The starting design is an antibody Fv modelled against a YdhG-like domain-containing protein from Bacillota. Both variable domains touch the target, largely through aromatic side chains. Every structure here is computed, as is every gain, loss or tie, and none has been measured.

Target: MKEKITYSSIDEYIAACTPEVQDVLQTLRKVIQESAPDAKEKISYQMPTFELHGNLVHFAAFKKHIGFYPAPSGIEAFQEEVKEYHKSKGTLQFPLDKPLPYDLISRIVKYRVASNIEKAEAKSKKKS

Starting design: VH: QITLKESGPTLVKPTQTLTLTCTFSGFSLSTFLMELSWIRQPPGKALEWLASIWYDDRKYNNPSLKSRLTVTKDTSKNQVVLTMTNMDPVDTATYYCARFGITYLGYLGLDIWGQGTLVTVSS VL: DIQMTQSPSSLSTSVGDRVTITCRASQDIGFFLAWYQQKPGKAPKLLIYAASYLQSGVASRFSGSGSGTDFTFTISSLQPEDVATYFCQQDFYFSMTFGQGTKLEIK

Backbone model:
């Protein structure tokens, strides 16, 4: 019988990681929170997720990297700066053996915040 | 309506080069993260990915076949071309082109496939 | 390269039964796994993406679960039209890998 692993919160997800990875994930979480102070935490796609007028960004731990999922639009807007990290579809891979690019992550999150707000405002106008 | 169709020779002799064309309609390979892939299936066997070409002209080849494969695109003709050198009887298979769908997470899987074309390699 | 191992290779069961097929990846691929159905002489058809999401137009009796390296595909109540070969496929990396397939038959 295979054990199924599911998480109900970002706290629970991080607690299941090794101590070194926990420190990296808590720092990443803090950077995202500071870049999107009105966003709320949840689990979506079995990953730590921040939401603000819909899904904002996700992240996950892998054996040798952190996966960061800022939606296709977040990757497209920063294509040149994220090129070295764009090693898989829809996701940016940040190696665990190097410091994460927190300034770049913060700028991407802020872009995603602005994008989600703009889309939410456009929807409100169409409903009228 | 989204369609893909494979075309090219159905019989090739050993050592010859195979050239297959995938002609598609209903979408653009210029769309961000759009990908078109070539997959083959020997009779009664598993699917094997061959190569992919992306919206920004990045190309990825199956490592076991890397030197034999070339993939190119012509977005003005809605075509992708696979070239496979030094064909051998073990390369007898149905060859498919398929597109990779795009979702919020940047993928949907291979959501649209061509009907496939059987290529027989025989002397 | 990433290897995808399906189990079982073939399965014979009755209409109405629950069917379970497993797929194991040689490396952690997160949830980036797709399931395909292929009938003889036809191209594969995408059923499930991102391990657990149904493609548009796919019947709700099909489901998927799992993450990391271990994935499960389920048909809750087998129907006659579900006779096919089923493939898993990782799409986490730019290179793709398919499982060897599971042939499903009705007794």
């Amino acid at each position: 019988m295979k054990e199924k692993i599911t998480y109900s919160s970002i706290d629970e997800y991080i607690a299941a990681c090794t101590p070194e990875v926990q420190d990296v994930l808590q720092t990443l979480r803090k950077v995202i929170q500071e870049s999107a102070p009105d966003a709320k935490e949840k689990i979506s796609y079995q990953m730590p997720t921040f939401e603000l007028h819909g899904n904002l960004v996700h992240f996950a731990a892998f054996k040798k990297h952190i996966g960061f999922y800022p939606a296709p639009s977040g990757i497209e807007a920063f294509q040149e700066e994220v090129k070295e990290y764009h090693k898989s579809k829809g996701t940016l891979q940040f190696p665990l053996d190097k410091p994460l690019p927190y300034d770049l992550i913060s700028r991407i999150v802020k872009y995603r915040v602005a994008s989600n707000i703009e889309k939410a405002e456009a929807k409100s106008k169409k409903k009228s | 309506q989204i369609t893909l169709k494979e075309s090219g020779p159905t019989l090739v002799k050993p050592t010859q080069t195979l050239t297959l064309t995938c002609t598609f309609s209903g979408f653009s390979l210029s769309t961000f993260l759009m990908e078109l892939s070539w997959i083959r299936q020997p009779p009664g066997k598993a699917l094997e990915w061959l190569a992919s070409i992306w919206y920004d002209d990045r190309k990825y080849n199956n490592p076991s076949l890397k030197s034999r494969l070339t993939v190119t695109k012509d977005t003005s003709k809605n075509q992708v071309v696979l070239t496979m050198t030094n064909m051998d009887p073990v390369d007898t298979a149905t060859y498919y082109c398929a597109r990779f769908g795009i979702t919020y997470l940047g993928y949907l899987g291979l959501d649209i496939w061509g009907q496939g074309t059987l290529v027989t390699v025989s002397s | 390269d990433i290897q995808m191992t399906q189990s079982p290779s073939s399965l014979s069961t009755s209409v109405g039964d629950r069917v379970t097929i497993t797929c194991r990846a040689s490396q952690d691929i997160g949830f980036f796994l797709a399931w395909y159905q292929q009938k003889p002489g036809k191209a594969p058809k995408l059923l499930i993406y991102a391990a657990s999401y149904l493609q548009s137009g796919v019947a709700s009796r099909f489901s998927g679960s799992g993450s990391g390296t271990d994935f499960t595909f389920t048909i809750s109540s087998l129907q006659p039209e579900d006779v096919a070969t089923y493939f898993c496929q990782q799409d986490f990396y730019f290179s793709m890998t398919f499982g060897q397939g599971t042939k499903l038959e009705i007794k």

Numbering is sequential along each chain, without an antibody scheme. Binder residues carry VH or VL, and unlabelled residues are the target's.

The domains meet around K89, which forms a salt bridge with VH E35 and lies against VH W54, VH F100, VH Y107 and VL F94. On one side, VH F32 covers the helix running from P72 to Q79. On the other, VL F31 rests on Y45 and M47, and VL F32 on Y69. Each step modifies the template, meaning the best design so far.

Step 1 pairs VH W54Q with VL G30L. In silico, this should lower affinity. The tryptophan lies against K89 and the glycine grazes F62, but the variant cannot be placed reliably, so its contacts are unknown. Losing the ring or crowding the glycine site could each be responsible. The template stays.

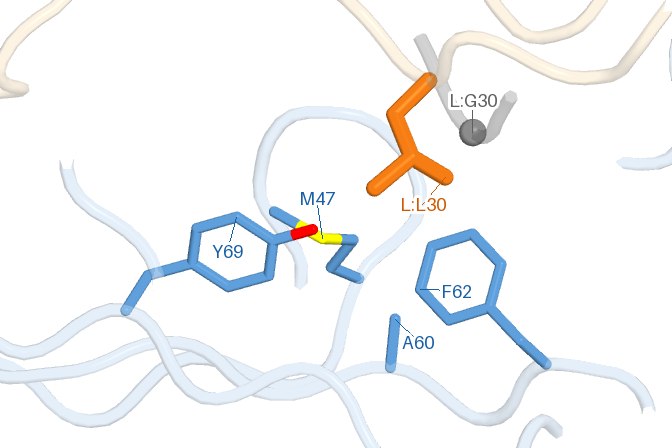
VL G30L near M47, A60, F62 and Y69, with the old residue gray, the new one orange and the target blue, as in all close-ups. These views use one predicted model apiece and draw its polar contacts as dashes; the text goes by what most predictions agree on, which may be fewer bonds.

Step 2, VH G106S with VL Y93D, seems to help predicted binding a great deal. Neither site makes much contact: VH S106 only brushes P72, and VL D93 skims S88 and K89, where a negative charge may suit the lysine. The pose shifts, however. VH Y104 gains backbone hydrogen bonding with S73 and VH I102 settles on P72, while VH F32 leaves P72 and VH L105 leaves Y45. This reseating may explain the gain, though neither substitution can be credited alone. Both enter the template.

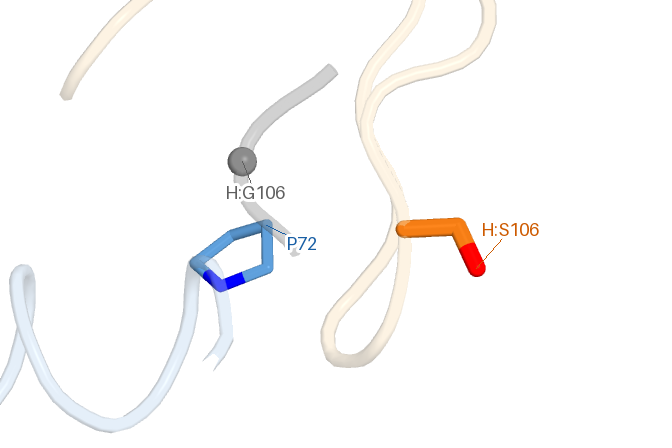
VH G106S beside P72, with the earlier binder superimposed on the new pose.

Step 3 combines VH W54Q and VL F94D, and the modelled interaction suffers badly. The tryptophan's packing on K89 and the phenylalanine's on K87, S88 and K89 both dwindle to glancing contact, and VL F92 loses its backbone hydrogen bond to K89. Lysine has a long hydrocarbon stem, and rings probably cover it better than these polar groups do. Neither substitution is kept.

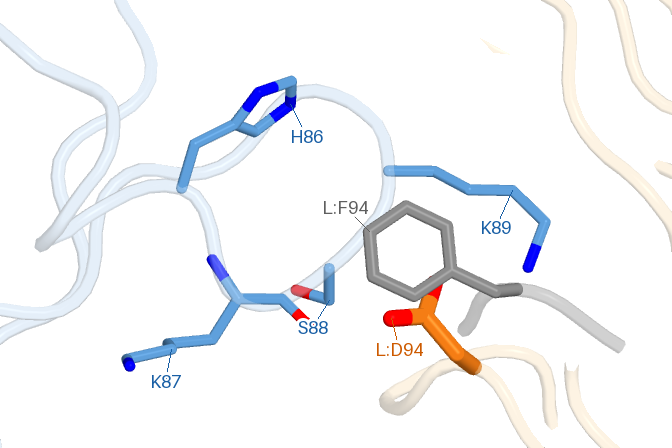
VL F94D beside H86, K87, S88 and K89.

If VH L105D is engineered in, as in step 4, the target is expected to find an essentially unchanged partner. Leucine only skirts A71, P72, R112 and N116. Aspartate is similarly peripheral, approaching K119 without forming a salt bridge. The template keeps its leucine.

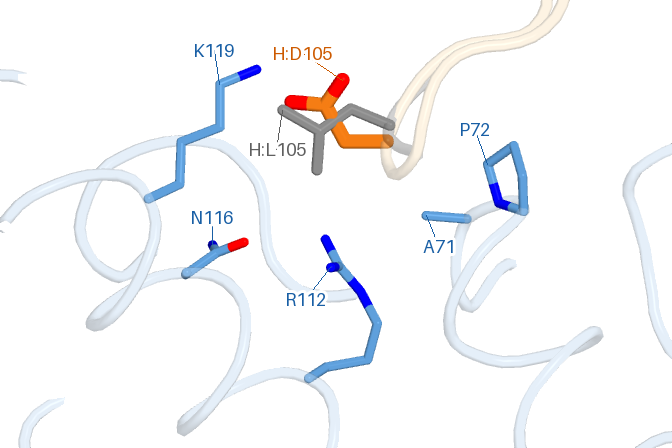
VH L105D among A71, P72, R112, N116 and K119.

As for step 5, VL F94S alone is predicted to bind far more loosely. Where the ring spans K87 to K89, serine hardly reaches K87. The pose moves, costing a hydrogen bond from VH Y104 to S73 and another from VL S67 to Y45. This phenylalanine apparently helps seat the whole Fv, and it stays.

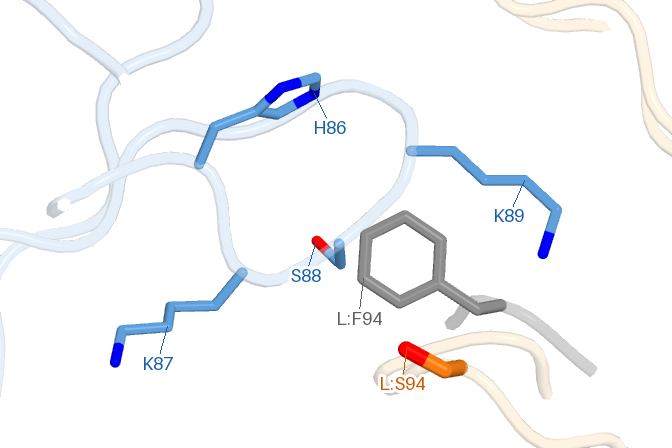
VL F94S alongside the loop from H86 to K89.

The takeaway for step 6, VH W54A with VL F31T, is that computed binding deteriorates sharply. The substitutions remove one ring from K89 and another from Y45, M47 and Y69, and no dependable pose emerges. Stripping hydrophobic surface from two patches is a plausible cause, but their shares cannot be separated. Both are dropped.

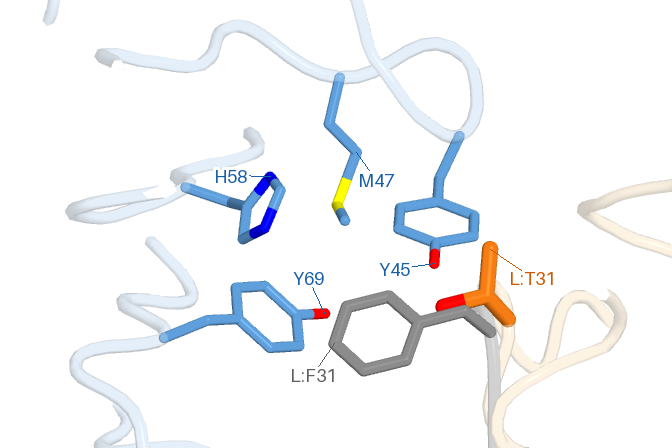
VL F31T near Y45, M47, H58 and Y69, with the variant superimposed on the template's pose.

Step 7 tries VL F32I and VL A50Y, which in silico should reduce affinity. The tyrosine packs against Y45, which alanine only grazes, but isoleucine gives up the phenylalanine's packing on Y69 and G90. A branched side chain may fit there less well than a flat ring. The template is unchanged.

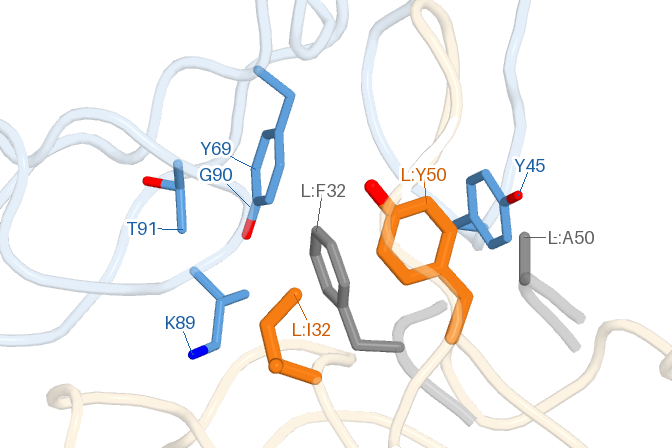
VL F32I and VL A50Y with Y45, Y69, K89, G90 and T91.

In step 8, the VL S52D change seems to help in the model. Serine scarcely reaches Y45, whereas aspartate lies against it and makes a hydrogen bond. A carboxylate reaches farther and is a good acceptor for a tyrosine hydroxyl, which likely accounts for the gain. VL D52 joins the template.

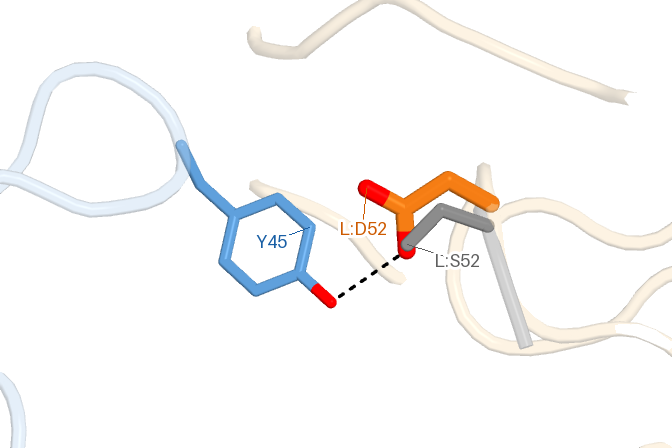
VL S52D next to Y45.

Step 9 brings VH I102K together with VH L105D, and the predicted interaction benefits. Lysine keeps the packing on P72 that isoleucine supplies, while the aspartate now forms a salt bridge with K119. Contacts along the helix rearrange too: VH L33 and VH W54 pick up E76, and VH F32 trades I75 and Q79 for A77. Since VH L105D is neutral in step 4, any value in its charge appears to depend on context, perhaps the new lysine. Both are carried forward.

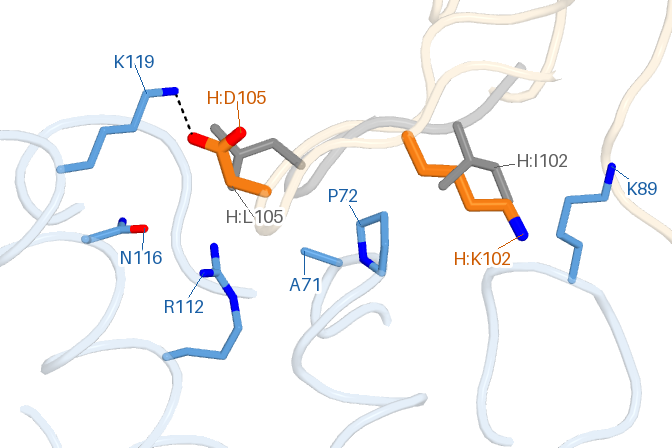
VH I102K and VH L105D with A71, P72, K89, R112, N116 and K119.

Put in VH F100N, as step 10 does, and the target is predicted to find much the same partner. Asparagine loses most of the ring's contact with K89, but VL D91 gains a salt bridge to that lysine, which may compensate. The template retains phenylalanine.

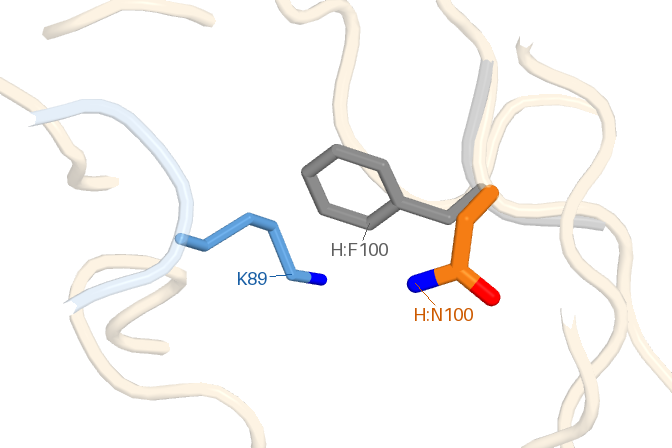
VH F100N next to K89.

Regarding step 11, VL F31V with VL A50L, the variant is computed to bind much more loosely. Valine touches Y45 and Q46 but loses the ring's reach to M47, H58 and Y69. Leucine packs against Y45, yet the hydrogen bonds to that tyrosine from the VL A50 backbone and VL D52 disappear. Either the lost ring or the disturbed bonding could be costly, and neither substitution is adopted.

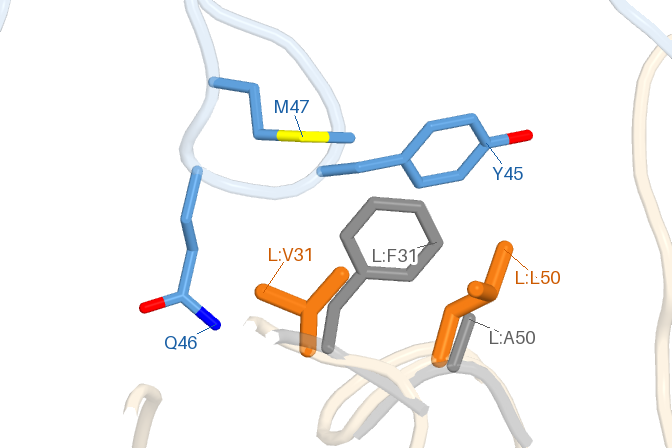
VL F31V and VL A50L near Y45, Q46 and M47, with the earlier binder superimposed on the new pose.

For step 12, VH T103Y plus VL F94S, the upshot is that predicted binding falls steeply. Tyrosine, like threonine, merely brushes P72. Serine has no lasting target contact, where phenylalanine covers H86 through K89. Step 5 suggests that losing this ring is enough to explain the drop, though the tyrosine may contribute. The template stands.

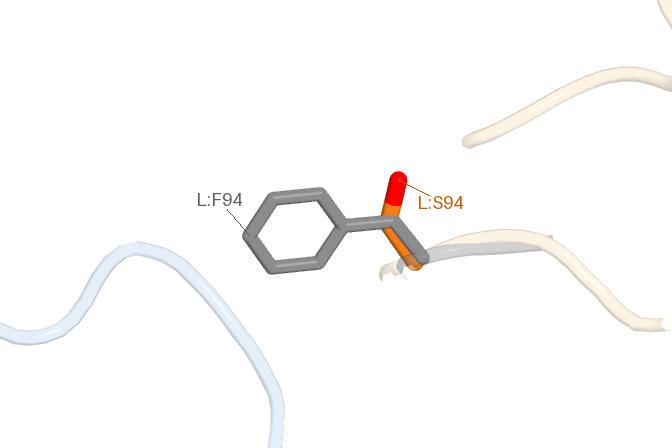
VL F94S, with the earlier binder superimposed on the new pose and no target residue near enough to draw.

Step 13 makes VH W54Y and VL Y53M, which in silico should leave affinity about where it is. The smaller VH ring gives up packing on E76 and only grazes K89, while VH R58 gains a possibly offsetting hydrogen bond to Q79. The VL site is marginal to Y45 with either side chain. Neither is taken up.

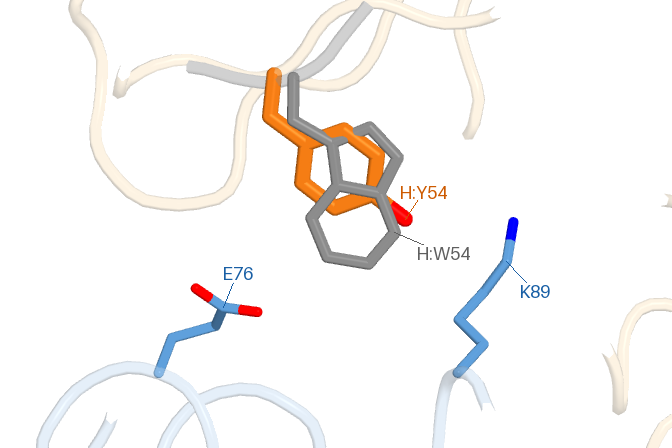
VH W54Y with E76 and K89.

Step 14, VH T103F with VL Y53F, seems to hurt modelled binding severely. The direct contacts explain little, since only faint touches on P72 and N55 vanish. Elsewhere, VH F32 loses A77, and VH W54 and VH Y55 stop packing on E76. A bulky ring replacing VH T103 might unsettle the fit on the helix, as it might in step 12, but no variant isolates it. Both are discarded.

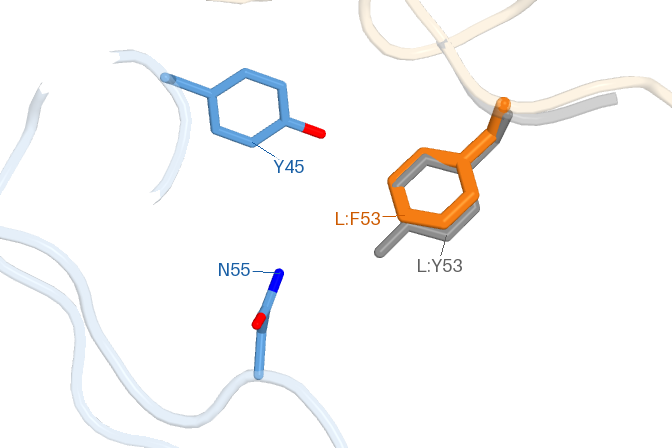
VL Y53F near Y45 and N55.

The best design overall is the step 9 template, carrying VH I102K, VH L105D, VH G106S, VL S52D and VL Y93D. Its interface is confidently modelled, and it is predicted to bind far better than the start.

Final design: VH: QITLKESGPTLVKPTQTLTLTCTFSGFSLSTFLMELSWIRQPPGKALEWLASIWYDDRKYNNPSLKSRLTVTKDTSKNQVVLTMTNMDPVDTATYYCARFGKTYDSYLGLDIWGQGTLVTVSS VL: DIQMTQSPSSLSTSVGDRVTITCRASQDIGFFLAWYQQKPGKAPKLLIYAADYLQSGVASRFSGSGSGTDFTFTISSLQPEDVATYFCQQDFDFSMTFGQGTKLEIK

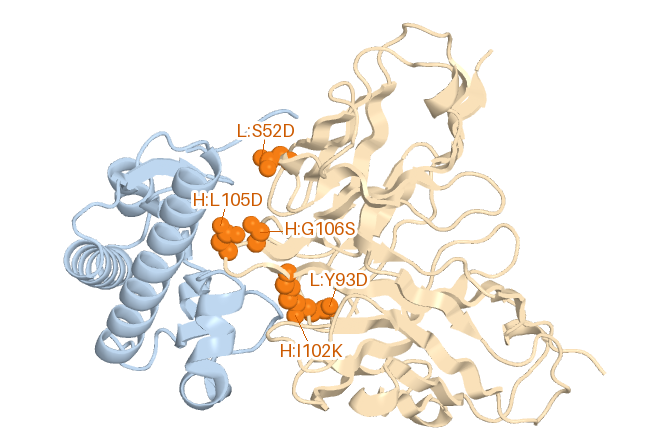
The whole final complex, with the target pale blue, the binder pale orange and side chains that differ from the start as orange spheres.

For this target, the predictions favor aromatic cover on two patches. The clearest case is VL F94 on the loop from H86 to K89. VL F31 and VL F32 appear to do the same job around Y45, M47 and Y69, though they are only tested in paired substitutions. Around these rings, the favored design places acids where they have a definite partner: VH E35 at K89, VL D52 at Y45 and, in the company of VH K102, VH D105 at K119. It also keeps VH S106 with VL D93, the pair that accompanies backbone bonding from VH Y104 to S73.

Not every ring is needed, since asparagine is tolerated at VH F100 and methionine at VL Y53, the latter alongside VH W54Y. The predictions argue most firmly against small polar replacements for VL F94. With less certainty about individual causes, they also discourage shrinking VL F31 or VL F32, making VH W54 nonaromatic, and adding bulk at VL G30, VL A50 or VH T103.